# Mutating a minibinder against a DUF1488 protein

The target is a DUF1488 domain-containing protein from Pseudomonadota.

Target sequence: MHLTRHRTLPSNKTEISFPLLESWNPMTKVATIVAEVNRKRVLCRVSIEVLQEKWGASEEEPMRTVVDNRKALQTAARKVIESEGYEEDGSIIIRSENISSRHEVVYAEPNTVEN

Starting minibinder, 94 residues: MSAEELAEILFRAAKRAVRRAGDPELVEILLFFGRDGLELVSVAKANGNSITRLEVVESLSDSEMDEIIRLFWRRLRRFKRRYRRRVRRLRRRR

A model of the two together, with the target as the first chain:
Amino acid sequence: MHLTRHRTLPSNKTEISFPLLESWNPMTKVATIVAEVNRKRVLCRVSIEVLQEKWGASEEEPMRTVVDNRKALQTAARKVIESEGYEEDGSIIIRSENISSRHEVVYAEPNTVEN
Amino acid sequence: MSAEELAEILFRAAKRAVRRAGDPELVEILLFFGRDGLELVSVAKANGNSITRLEVVESLSDSEMDEIIRLFWRRLRRFKRRYRRRVRRLRRRR
């Protein structure tokens, strides 16, 4: 039995950043963005079907849709990561339900809000 | 150095990763683009989340990156198709 949860993610603080790295695999039709979770790379995969459903992506230039909607994808990826929704290979999958079309989460803390 | 030459460097690295795995289905090849250039990554599927950085090609314009990416995937697709056919032929002689 294999558990994909990584023991190096401390429970009291999870640091998530998103380097500006994007990939498109034309053979699998999956786009990938990268998260760094506690300084380790996590691949965040999204299918062309999700990109088409949410933003009308073209199969000819799917990465334009990824770049244009990077914030929404990163927000969705963050939510999946924070819920520890890792796949067996340690990646995460951004699904349609992870992307809010009417709700953008603005990161803000009560005493340190930075816009 | 031309886009063809740079794509060939990346393609050779991808071929090595596929050959080391012994089967194109046991490794995923990802080509990332970012601020500093292109990054080739292989991921071993059999052992989960192992990520290996293979090659970085730096200091490219968007146009140069697009051309290299196109050439790389065309060559890799042809190589994987040829490799799969060769593997299937060897297994049929069992």

The target's site combines strand residues L21 to N25, T32, V34, R41, L43 and R45 with loop residues L20, P26, M27 and D89 to S91. The binder meets it with strands, a loop and its second helix.

All structures and outcomes here are computed, and none is measured. Each mutant is made from the best design so far and compared with it. Mutations always refer to the binder.

## 1. F33R

Problem: In which direction does F33R, in the first strand, shift affinity for the target?

Solution: Downward; predicted affinity drops sharply. F33 forms a backbone-to-backbone hydrogen bond with target E22 and rests against both E22 and M63. With arginine, the binder has no reliable placement. A flexible, charged side chain may replace the ring's packing poorly in this design. The mutation is set aside.

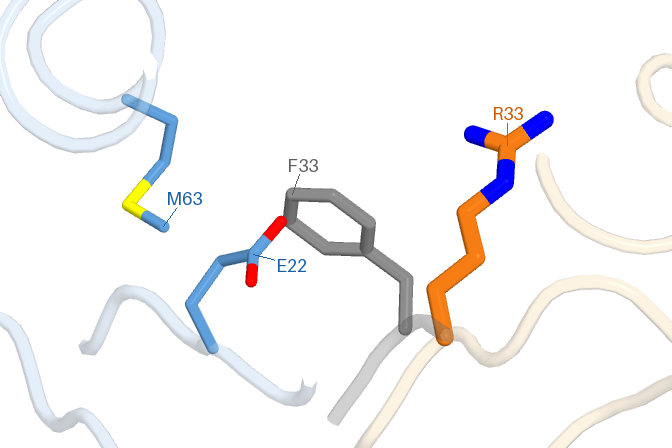
F33R beside target E22 and M63, with the old side chain gray, the new one orange and target residues blue. Only one of the repeated predictions is pictured each time, with dashes for its possible hydrogen bonds; the text goes by what most predictions agree on, which may be fewer bonds.

## 2. L31F and F32S

Problem: Would you expect L31F with F32S, both in the first strand, to help the binder engage the target?

Solution: No, they are predicted to hinder it greatly. L31 hydrogen-bonds through its backbone to target S23, while F32 nestles among target L21, E22, S23, T32, V34 and L43. The mutant yields no convincing complex. Serine is probably too small and polar for that patch, though either mutation could be responsible. Neither is kept.

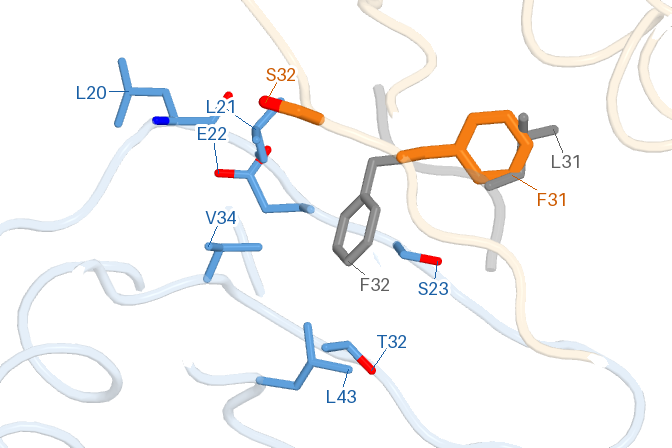
L31F and F32S, overlaid on the earlier pose, with target L20 to S23, T32, V34 and L43.

## 3. F32N

Problem: Does F32N affect how the binder binds?

Solution: It seems to: predicted binding is far weaker. How the mutant would sit on the target is uncertain. Asparagine's small polar amide probably cannot cover target L21, V34 and L43 as a phenyl ring does, so F32 stays.

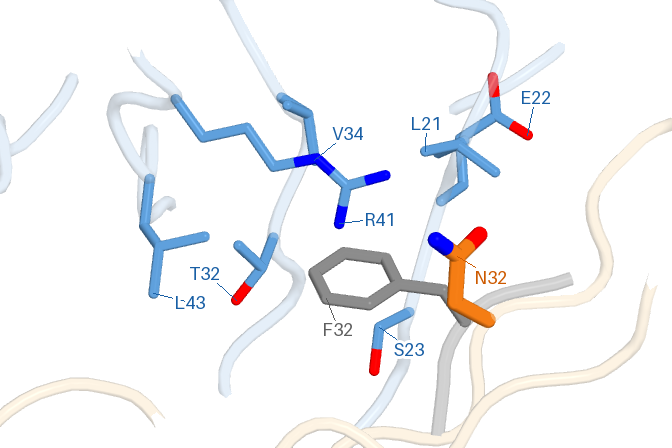
F32N, overlaid on the earlier pose, with target L21 to S23, T32, V34, R41 and L43.

## 4. F33H

Problem: If the F33H mutant were built, would it beat the best design so far?

Solution: Probably not; it is predicted to fall far short. Histidine retains a ring, yet no dependable binding arrangement emerges. Being smaller and more polar, it may fit less well against target E22 and M63. F33 remains.

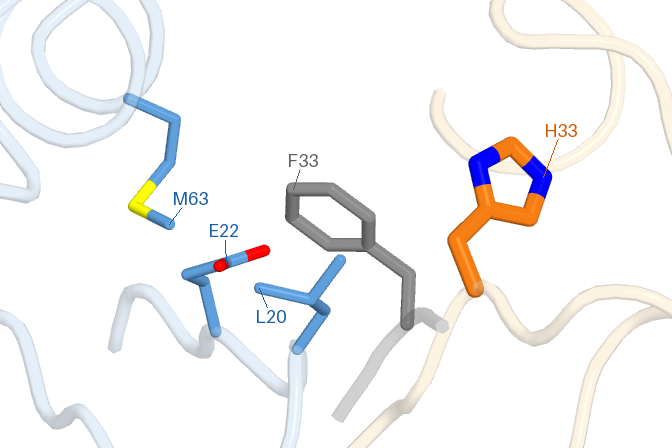
F33H, overlaid on the earlier pose, with target L20, E22 and M63.

## 5. L76A

Problem: How is binding affected by L76A, in the second helix?

Solution: Very negatively, in the prediction. L76 only grazes target M27, so that contact hardly explains why the alanine mutant lacks a clear placement. Leucine may help hold the helix in position within the binder. The mutation is dropped.

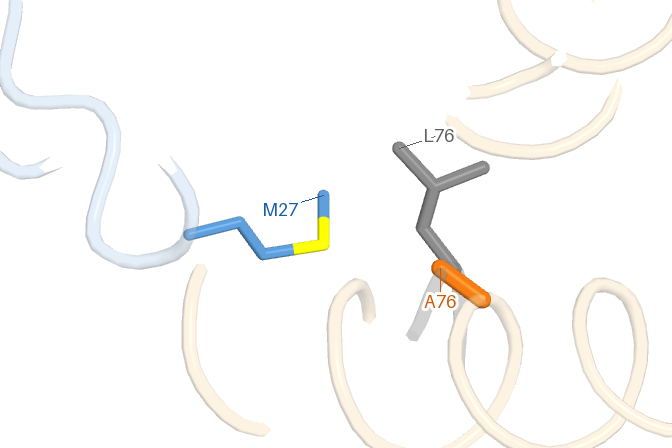
L76A, overlaid on the earlier pose, with target M27.

## 6. E39Y

Problem: Which way does E39Y, in the second strand, shift affinity?

Solution: Neither way; predicted affinity is about unchanged. E39 forms a salt bridge with target R41, whereas tyrosine lies against target L21. The new packing plausibly makes up for the lost charge pair. Without a clear gain, E39 stays.

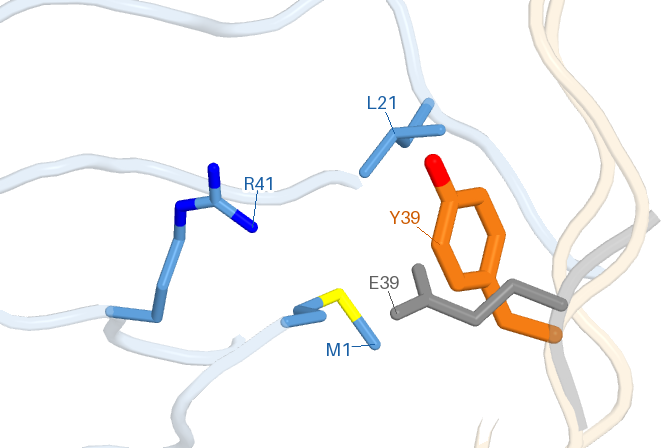
E39Y with target M1, L21 and R41.

## 7. L31Y

Problem: Would you expect L31Y to help the binder engage the target?

Solution: No, it is expected to hinder engagement severely. The mutant cannot be placed with confidence. L31's hydrogen bond to target S23 does not explain this, since tyrosine has the same backbone atoms. Its bulkier side chain may disturb the packing around the first strand. The starting design still stands.

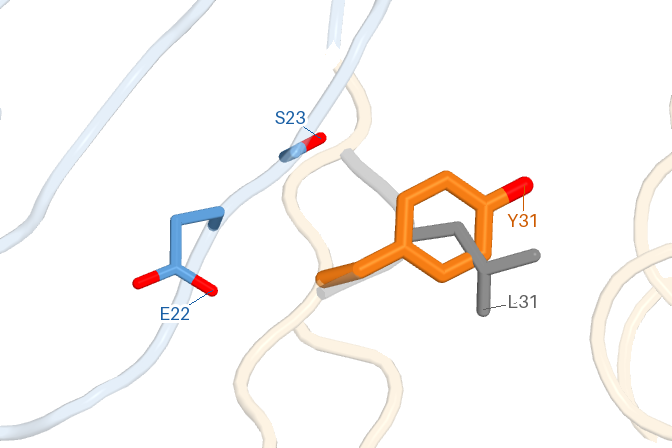
L31Y, overlaid on the earlier pose, with target E22 and S23.

## 8. L76F

Problem: Does L76F affect how the binder binds?

Solution: It seems to: predicted binding improves. Both leucine and phenylalanine only brush target M27, so the contacts offer little explanation. Together with the alanine result, this suggests that hydrophobic bulk supports the helix near the interface. L76F is carried forward.

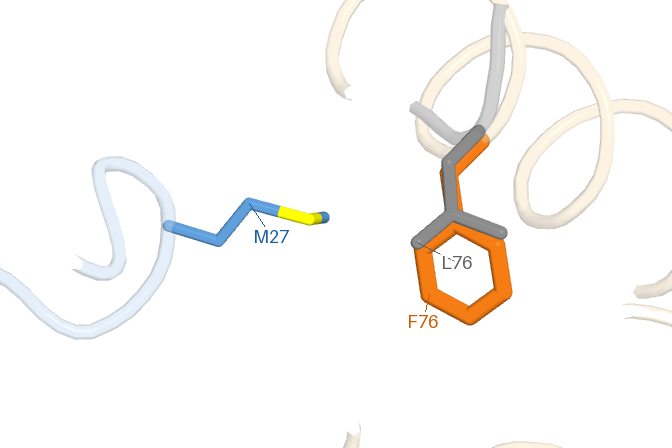
L76F with target M27.

## 9. K80Y

Problem: If built, would a mutant adding K80Y in the second helix beat the best design so far?

Solution: Most likely, yes; it is predicted to bind better. Lysine and tyrosine both lean on target M27, but an aromatic face may suit methionine's nonpolar, sulfur-containing side chain better than a flexible, charged chain does. Elsewhere, binder L30 loses contact with target L43. K80Y is kept alongside L76F.

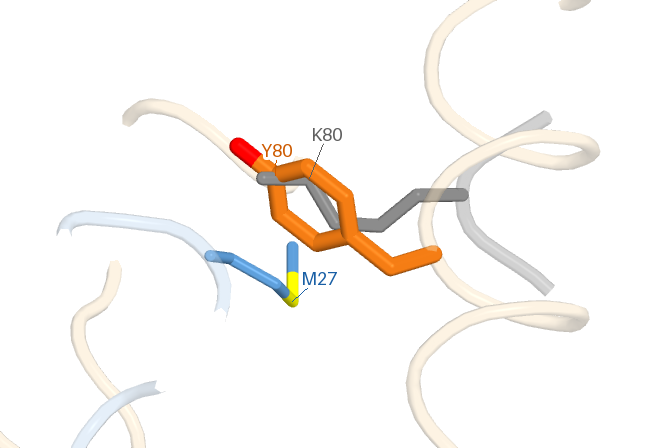
K80Y with target M27.

## 10. G37I

Problem: How is binding affected by G37I, in the second strand?

Solution: Negatively, with a large predicted loss. G37 lies just within reach of target L21, and with isoleucine no credible complex appears. A branched side chain may crowd this spot or strain a backbone shape that glycine allows. G37 stays.

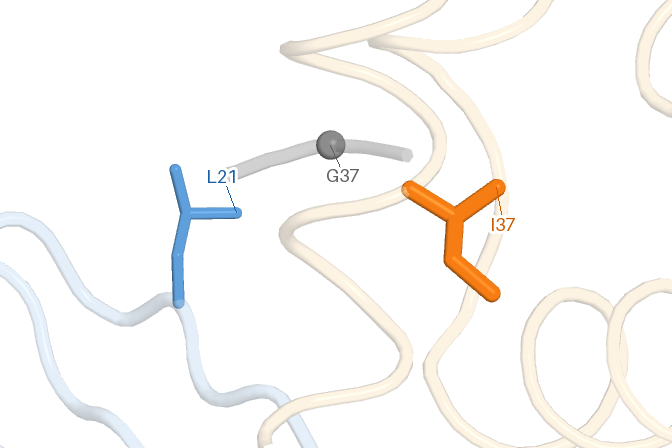
G37I, overlaid on the earlier pose, with target L21.

## 11. E39S

Problem: In which direction does E39S shift affinity?

Solution: Downward; computed affinity falls steeply. The salt bridge to target R41 disappears, and serine finds no lasting partner on the target. Binder L30 regains contact with target L43 without rescuing the design. Unlike tyrosine earlier, serine is apparently too short to offer packing in exchange for the charge pair. E39 is retained.

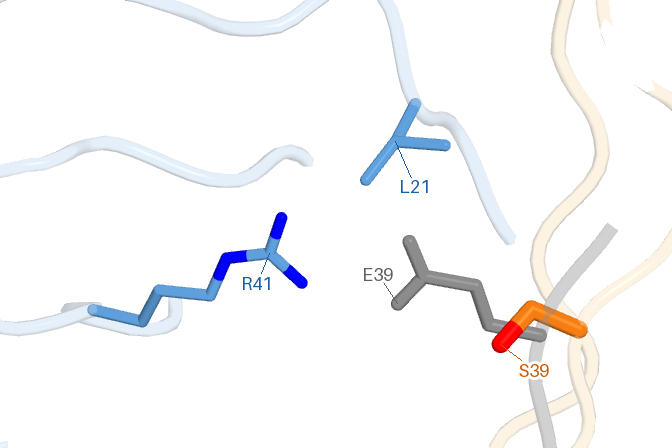
E39S with target L21 and R41.

## 12. W73Y

Problem: Would you expect W73Y, in the second helix, to help engagement?

Solution: No, modelled engagement is far poorer. W73 spans target N25, P26 and M27, while tyrosine reaches only P26 and M27. Tryptophan's broader double ring seems to cover this stretch in a way tyrosine cannot. W73 remains.

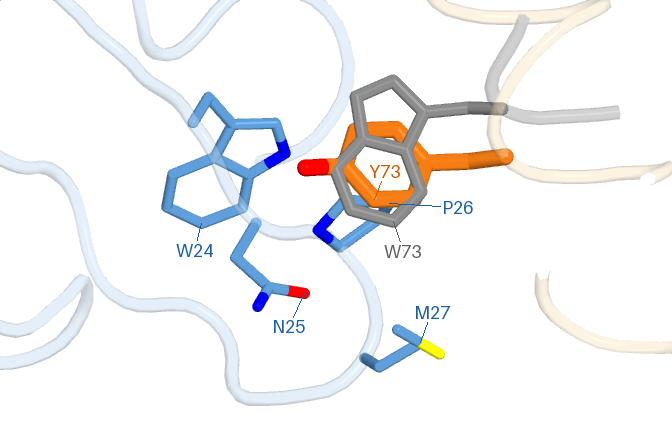
W73Y with target W24, N25, P26 and M27.

## 13. F33R and G48A

Problem: Does F33R, combined with the loop mutation G48A, affect binding?

Solution: It seems to: predicted binding improves. R33 preserves the backbone hydrogen bond with target E22 but gives up F33's packing against target E22 and M63. Where G48 has no persistent target contact, A48 forms a backbone-to-backbone hydrogen bond with target D89 and fits against D89 and S91.

F33R fares badly in mutant 1, so the new loop contacts may offset its cost. However, this design also carries L76F and K80Y, and G48A is never tried alone, so the credit cannot be divided. Both mutations are carried forward.

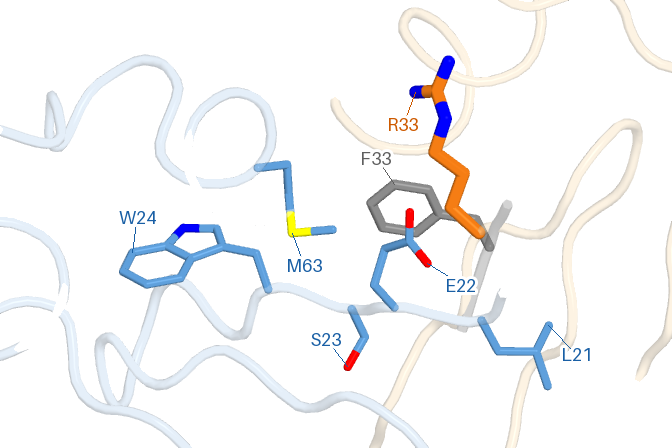
F33R with target L21 to W24 and M63.

## 14. N47A

Problem: If built, would the loop mutant N47A beat the best design so far?

Solution: Probably not; they are predicted to be about even. N47 only skims target D89, and alanine makes no consistent target contact. The amide apparently contributes little. The mutation is not adopted.

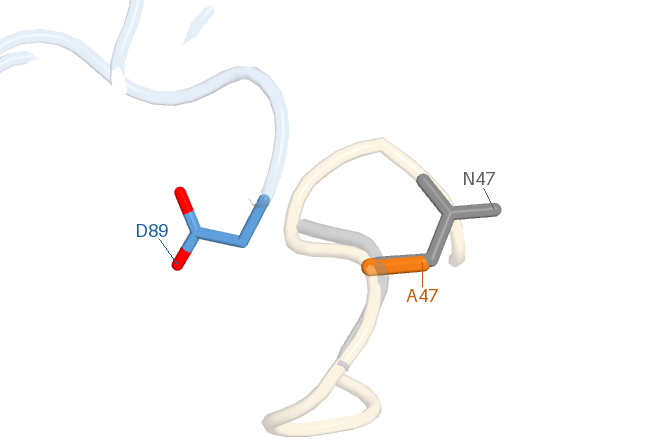
N47A with target D89.

## 15. E28A and A48V

Problem: How is binding affected by E28A in the first strand together with A48V in the loop?

Solution: Negatively; predicted binding is much weaker, with no trustworthy placement. Alanine cannot form E28's salt bridge with target R45, and valine may be too bulky where A48 meets target D89 and S91. Either or both could cause the loss, and neither is kept.

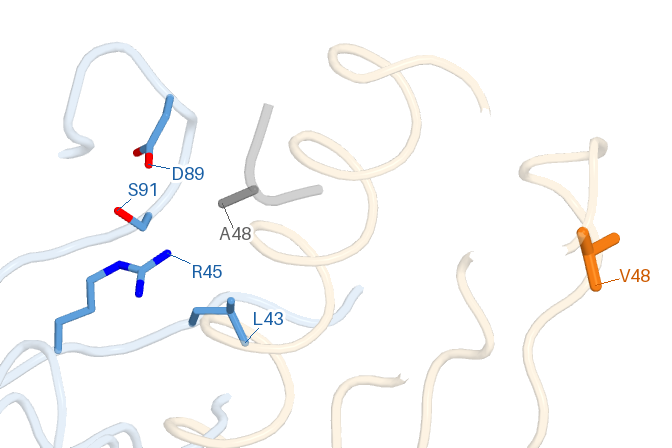
A48V, overlaid on the earlier pose, with target L43, R45, D89 and S91.

## 16. F76P

Problem: Which way does F76P shift affinity?

Solution: Downward; predicted affinity drops greatly. In the best design so far, F76 now sits against target M27, whereas the mutant's position on the target is unresolved. Proline removes the aromatic ring and lacks the backbone NH used in helical hydrogen bonding, so it probably distorts the second helix. F76 stays.

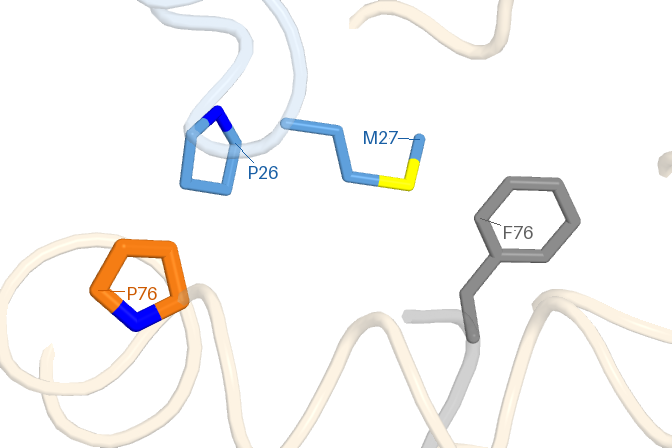
F76P, overlaid on the earlier pose, with target P26 and M27.

## What this target wants from a binder

The best design overall is mutant 13, carrying F33R, G48A, L76F and K80Y. It is predicted to bind far better than the start, and its interface is modelled with confidence.

Final sequence: MSAEELAEILFRAAKRAVRRAGDPELVEILLFRGRDGLELVSVAKANANSITRLEVVESLSDSEMDEIIRLFWRRFRRFYRRYRRRVRRLRRRR

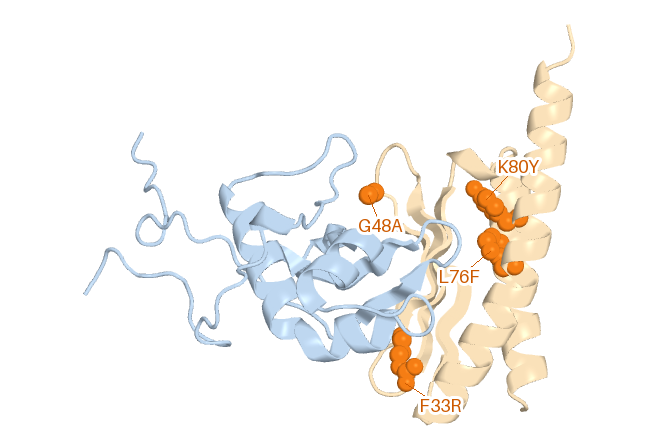
The final complex, with the target pale blue, the binder pale orange and side chains that differ from the start as orange spheres.

Along the binder's strands, the predictions favor phenylalanine at 32 over target L21 and V34, and a backbone hydrogen bond from 33 to target E22. The side chain suited to 33 seems to depend on the rest of the design. Binder V43 and I51 cover target L43, while E28 and E39 pair with target R45 and R41, respectively. Tyrosine is also tolerated at 39 in the starting design.

On the helix, the predictions favor aromatic residues around target M27: tryptophan at 73, phenylalanine at 76 and tyrosine at 80. Binder R77 adds a hydrogen bond to the backbone of target P26. In the loop, the favored design places a small alanine at 48 against target D89 and S91.

The predictions argue against small polar residues at 32 or 39, tyrosine at 31 or 73, histidine at 33, isoleucine at 37, alanine or proline at 76, and the combination of E28A with A48V.